The target is an acyl carrier protein from Streptomyces: MNQLTYTDLKALILACRSDLEELFESGDLSDTTFDEIDFDSLSRTELAEKINDSSGKEIPDDIVFEAATPRVLLEKVNAYLTGT

The starting binder is an antibody Fv: VH: DVQLQESGPSLVKPSQTLSLTCSVTGDSISGGYWSWIRKFPGNRLEYMGYVFGGDDIDYNPSLKSRISITRDTSKNQYYLDLNSVTTEDTATYYCANSFRGYWGQGTLVTVSA VL: DIVLTQSPATLSVTPGNSVSLSCRASQSLSYLFHWYQQKSHESPRLLIKYVFILASGIPSRFSGSGSGTDFTLSINSVETEDFGMYFCQQSGSDSPTFGGGTKLEIK

The two are predicted to dock like this:
């Protein structure tokens, strides 16, 4: 059972939204909400699938969808992976 | 199948602490929005709070001064303590992970002298 | 607090007809919005998650739509087992909130 790092998550986010690369290079987005960077439900669904592929587990979509920021997402996913 | 079951007293006196247990089978409580939700007479639902991890807890601000939600992962159980109850706390209490569609049967708790 | 106002409070329908239930939010919401059904003496049942995604085991006659402050649950060709209470819920603010409910009853 593999824990994700912020670097792992950033790579998965950029795989969904490569247009965000310069924004991630210019600052720390870990506390920026997904709404503020226009991460819609389709992008969230794609991100959830990439997280599943990377972790090797079927993570419940509420853990991904209900997390407002990359930091919260990383923390909740890793808490789930640790408990399973 | 995931099953949630509430247990605890059905009658509590004013000023006492209401304590409930949720027993979960079919899924681990070690990650997720494991919540307490109550339904008042008149069909009003109130989200009380959740425990996600050990110290990853969130409470409805209206209850924050008197609510505690805790867990015991070795028993796969989580708990509600609601202090200083009044008759206005009379409700059906559900344990739930509502975003996944998991709900217990609900337990009616009456607060009465 | 985000207030969800459901209308109408009671909706009477003949089985076979279609209905729409409305939920209005006091401020604009993202897609973190859900619908539940509750029949007498039962626990709530998740119908629609994230505005328009059917929950597991929910018949396709149910659908959700909306954005911003206005959200709709639609039931195409109401069946007798559909009568009961319907609640909307938002989960995008600090504390999730529920609407006051719409009672769907036989006409």

HC and LC mark the binder's heavy and light chains, each numbered sequentially; residues without a chain label belong to the target. All structures and effects come from computation, with nothing measured experimentally.

The site is mostly helical. Along its acidic stretch, LC Lys49 pairs with Asp61, HC Arg100 pairs with Asp62, and LC His34, LC Tyr50 and LC Ser91 hydrogen-bond to Glu66. Light-chain side chains cover Phe65, while HC Phe52 rests against Ile63, Lys76 and Ala79.

What happens if we combine HC F52L with LC K49F?

Prediction: The effect is strongly negative, and no reliable binding arrangement emerges. HC Phe52 gives up its ring against Ile63, Lys76 and Ala79, and LC Lys49 its salt bridge to Asp61. Either loss could be responsible.

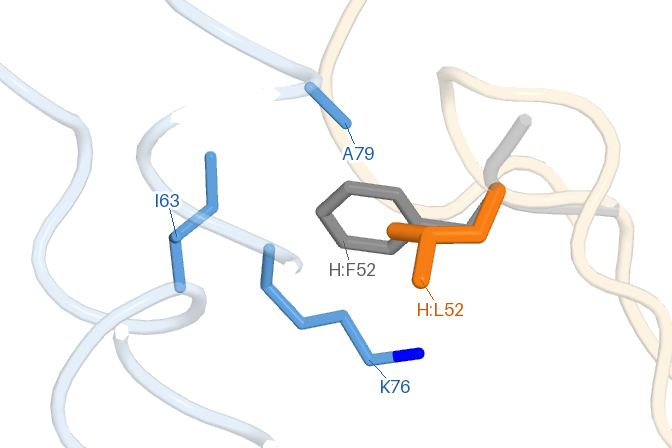
HC F52L is overlaid on the earlier pose beside Ile63, Lys76 and Ala79, with the old side chain gray, the new orange and target residues blue. Dashes in these pictures mark polar contacts in a single prediction; the text counts only contacts that most of the models share.

How about HC Y50H with HC F52I?

Prediction: This pair has a strongly negative effect, leaving the complex uncertain. HC Tyr50 only grazes Lys76, so losing the more extensive packing of HC Phe52 is a plausible cause, though neither substitution is tested alone.

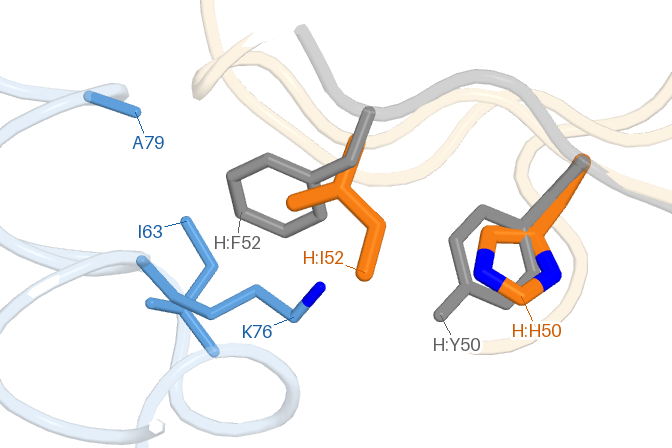
HC Y50H and HC F52I are overlaid on the earlier pose near Ile63, Lys76 and Ala79.

What does LC Y50K do?

Prediction: Its effect is strongly negative, and the binder cannot be placed reliably. LC Tyr50 lies against Phe65 and Glu66 and hydrogen-bonds to the latter. A complementary charge apparently cannot replace that ring and hydroxyl.

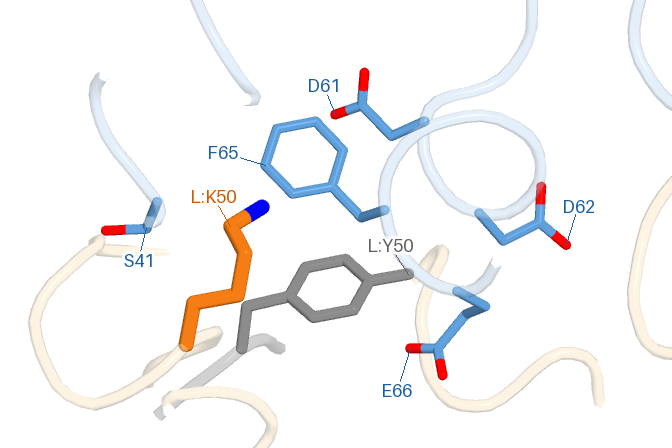
LC Y50K is shown with Asp61, Asp62, Phe65 and Glu66.

What follows from LC L32Y?

Prediction: A large negative effect. Where leucine simply touches Phe65, tyrosine also meets Glu66 and hydrogen-bonds to Arg44 and the Phe65 backbone. LC Ser30 gains a bond to Asp35, but LC His34 loses its bond to Glu66. The bulky ring may disturb the arrangement around Glu66, outweighing the additions.

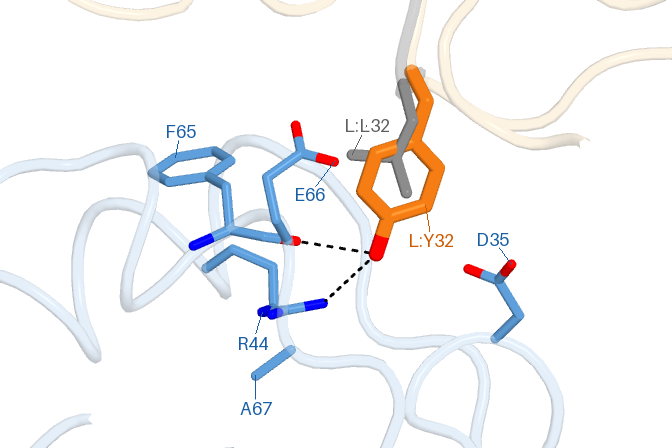
LC L32Y appears with Asp35, Arg44, Phe65 and Glu66.

What if LC Y31F removes a hydroxyl?

Prediction: The effect is positive, and this becomes the best design so far. The ring still lies against Ser41, Arg44 and Phe65, without the hydrogen bond to Arg44. Perhaps that bond does not repay the cost of taking the hydroxyl out of water.

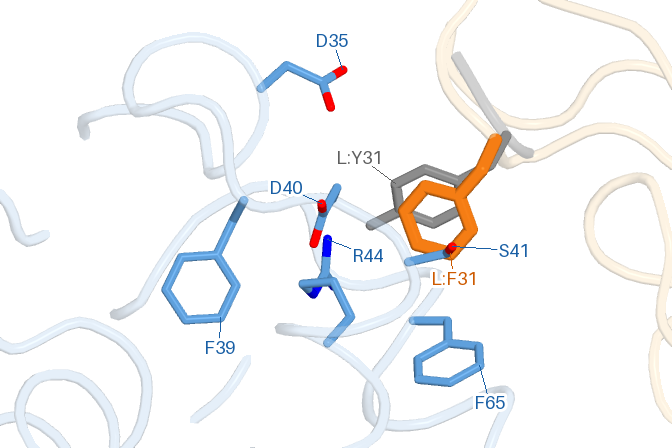
LC Y31F is shown beside Ser41, Arg44 and Phe65.

With LC Phe31 carried forward, how does LC Y50T fare?

Prediction: The result is strongly negative, with no dependable model of the complex. Threonine keeps a hydroxyl but is probably too short to reach Glu66 and cover Phe65 as tyrosine does.

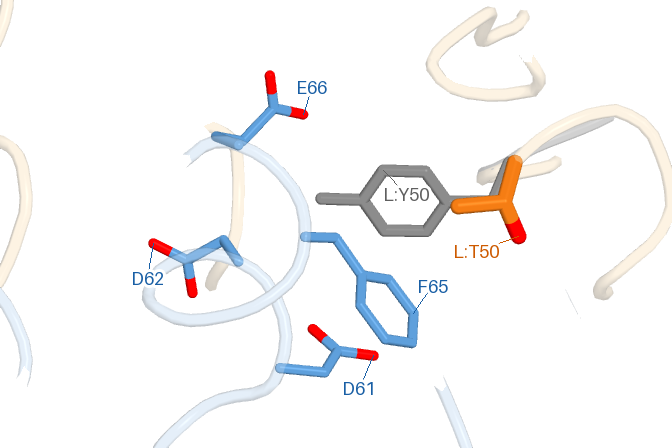
LC Y50T is overlaid on the earlier pose near Phe65 and Glu66.

What comes of pairing HC R100I with LC F31Y?

Prediction: Together they have a strongly negative effect, and the binder's placement becomes unclear. HC Arg100 touches Pro60 and makes a salt bridge to Asp62 that isoleucine cannot form. This round also undoes the earlier gain, so the two costs cannot be separated.

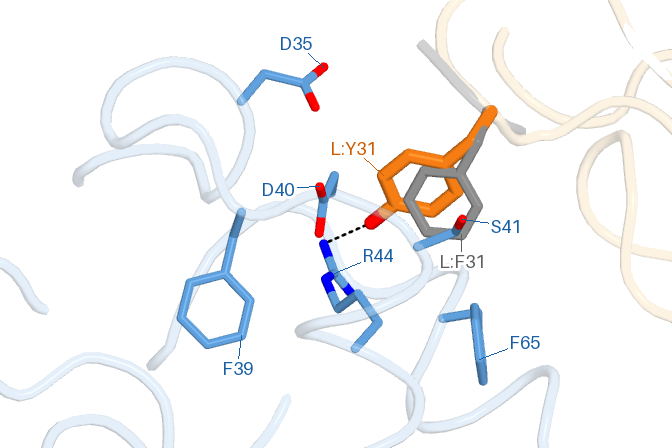
LC F31Y appears with Ser41, Arg44 and Phe65.

What does adding a charge through LC I53K do?

Prediction: The effect is roughly neutral, and the substitution is not kept. Isoleucine has no lasting target contact, whereas lysine forms a salt bridge with Asp61. That carboxylate already pairs with LC Lys49, so a second partner may add little.

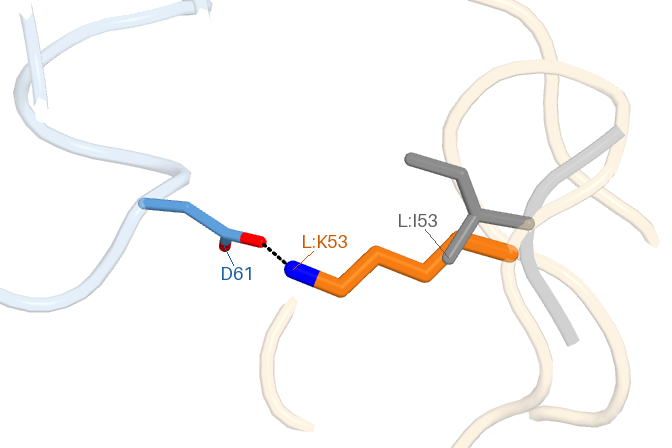
LC I53K is shown with Asp61.

How does the design respond to HC F99H plus HC R100H?

Prediction: The response is strongly negative, without a trustworthy binding geometry. HC Phe99 normally lies against Asp62 and Glu66, beside the HC Arg100 salt bridge. Histidine is more polar than phenylalanine and, unlike arginine, mostly uncharged, so both contacts may suffer.

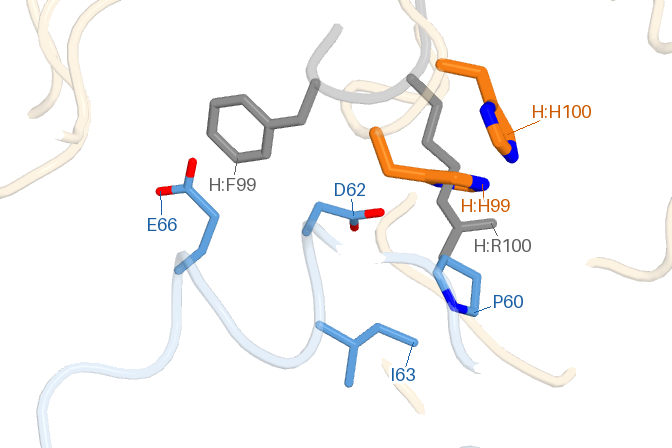
HC F99H and HC R100H are overlaid on the earlier pose near Pro60, Asp62 and Glu66.

And HC G101H together with LC L32F?

Prediction: A strongly negative effect follows, and the complex is unresolved. HC Gly101 makes no consistent contact, but replacing it could reshape the loop carrying HC Arg100. Alternatively, a ring replacing LC Leu32 may fit poorly beside Phe65, as suspected for tyrosine.

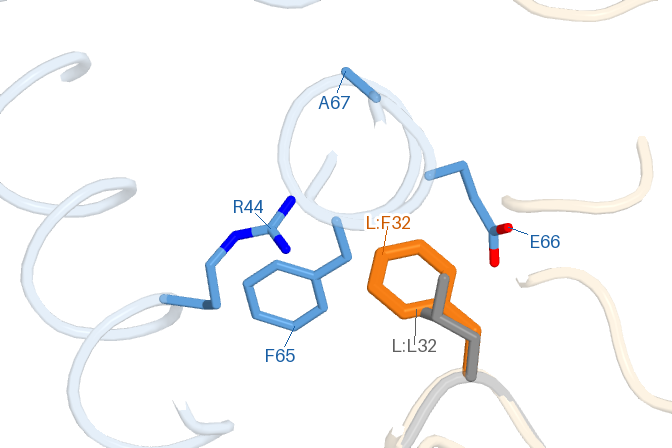
LC L32F is overlaid on the earlier pose near Arg44, Phe65 and Glu66.

What happens when HC G31V adds a side chain?

Prediction: The effect is negative. Glycine only brushes Tyr80, while valine presses against both Ala79 and Tyr80. However, HC Ser30 loses contact with Gly83 and HC Phe52 with Ala79, suggesting that valine displaces more useful packing.

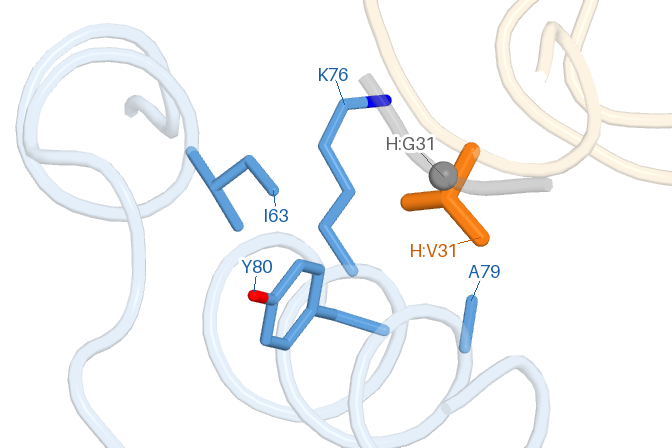
HC G31V appears with Ile63, Lys76, Ala79 and Tyr80.

What should we expect from HC G53T with LC P96W?

Prediction: The pair has a positive effect, and both join the best design so far. Neither original residue holds a target contact. HC Thr53 now skims Ala79 and Thr84, while LC Trp96 remains without one. Elsewhere, HC Ser30 and HC Arg71 gain hydrogen bonds to the backbones of Gly83 and Thr84, respectively. The benefit may be indirect, through loop positioning, and cannot be assigned to either substitution.

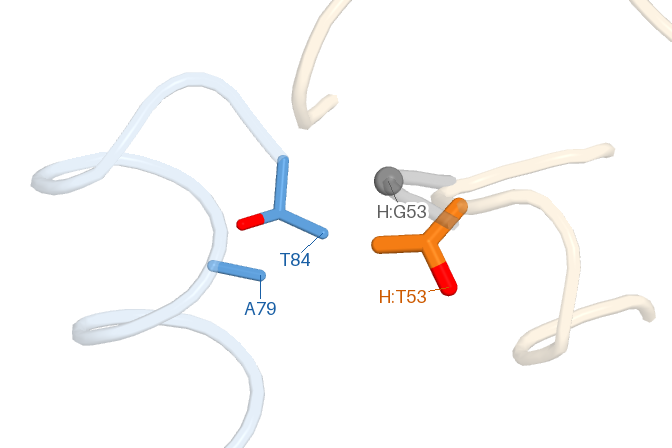
HC G53T is shown with Ala79 and Thr84.

On this background, what does HC S30A do?

Prediction: The effect is about neutral, so serine stays. Alanine still touches Gly83 but loses the backbone hydrogen bond, and HC Arg100 loses its packing against Asp62. The serine's bond alone therefore seems unlikely to explain the previous gain.

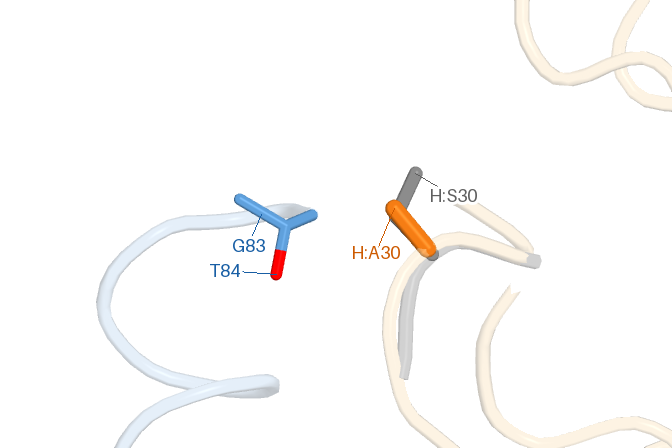
HC S30A appears beside Gly83 and Thr84.

What if HC G31V accompanies HC R100Q?

Prediction: The combination is strongly negative and yields no convincing complex. Valine, already unfavorable alone, replaces a glycine lightly touching Ile63, Tyr80 and Thr84. Uncharged glutamine cannot preserve the Asp62 salt bridge, which may add to the cost.

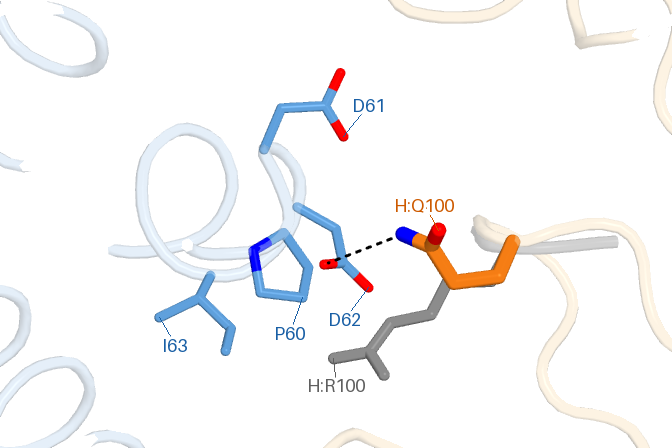
HC R100Q is shown with Pro60, Asp61, Asp62 and Ile63.

How does adding a hydroxyl through HC F52Y turn out?

Prediction: Strongly negative, with the binder's position left in doubt. Phenylalanine fits against Ile63, Lys76 and Ala79, and this largely nonpolar contact may offer neither room nor a partner for a hydroxyl.

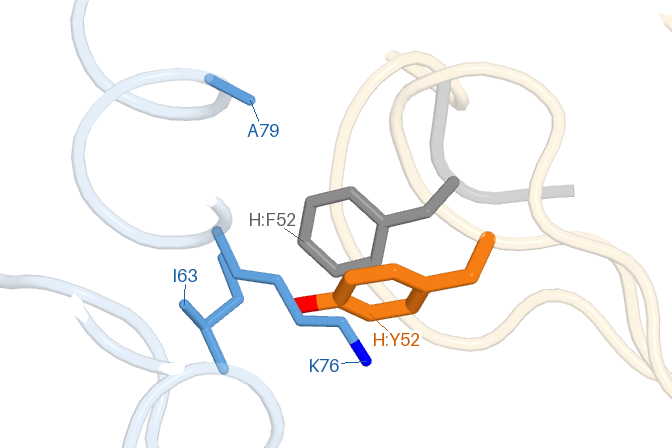
HC F52Y appears with Ile63, Lys76 and Ala79.

What about LC L32K?

Prediction: There is essentially no change, and leucine stays. Lysine trades contact with Phe65 for packing against Glu66 and a hydrogen bond to its backbone. It also approaches the like-charged Arg44, so gains and penalties may cancel.

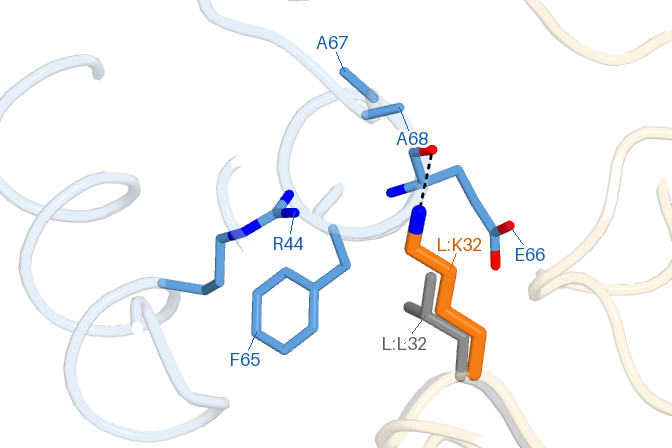
LC L32K is shown with Arg44, Phe65 and Glu66.

What does LC F31Y do on its own?

Prediction: The reversal has a negative effect. Tyrosine keeps the ring's contacts, adds one with Asp40 and restores the hydrogen bond to Arg44. Those contacts do not explain the decline, but it agrees with the earlier preference for phenylalanine.

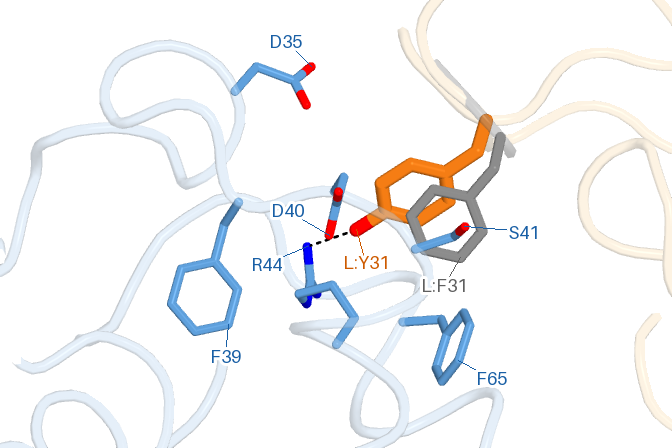
LC F31Y appears with Asp40, Ser41, Arg44 and Phe65.

The best design overall, predicted to be far better than the start, carries LC Y31F, HC G53T and LC P96W: VH: DVQLQESGPSLVKPSQTLSLTCSVTGDSISGGYWSWIRKFPGNRLEYMGYVFTGDDIDYNPSLKSRISITRDTSKNQYYLDLNSVTTEDTATYYCANSFRGYWGQGTLVTVSA VL: DIVLTQSPATLSVTPGNSVSLSCRASQSLSFLFHWYQQKSHESPRLLIKYVFILASGIPSRFSGSGSGTDFTLSINSVETEDFGMYFCQQSGSDSWTFGGGTKLEIK

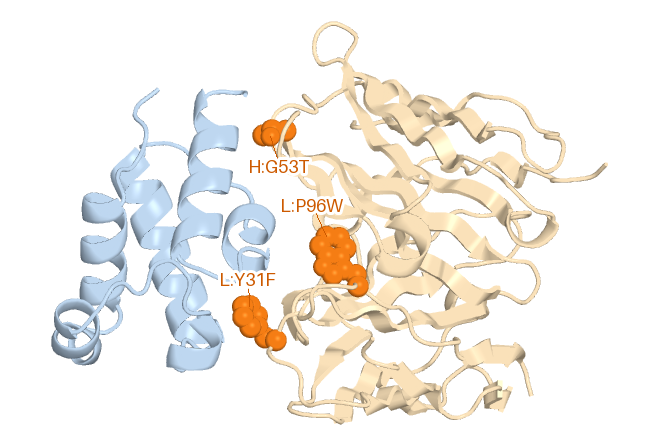
The whole final complex shows the target in pale blue, the binder in pale orange and side chains changed from the start as orange spheres.

What, then, does this target want? Along the acidic stretch, the predictions favor positive charges at LC Lys49 and HC Arg100 for Asp61 and Asp62, although both are changed only in paired substitutions. They favor hydrogen-bond donors for Glu66, supplied by LC Tyr50 and LC Ser91, with the rings of HC Tyr33 and HC Phe99 alongside. Around Phe65, they favor aromatic LC Phe31 and LC Tyr50, with a nonaromatic side chain at LC 32.

Near Ile63, Lys76 and Ala79, the preferred residue is HC Phe52, with HC Asp56 and HC Tyr50 giving Lys76 polar partners. HC Thr53 and LC Trp96 are favored as a pair, accompanied by backbone hydrogen bonds at the target's C-terminus. The predictions argue against hydroxyls on the rings at LC 31 and HC 52, a ring at LC 32, valine at HC 31, and lysine or threonine at LC 50. An added contact does not by itself improve predicted binding, especially when it displaces an existing one.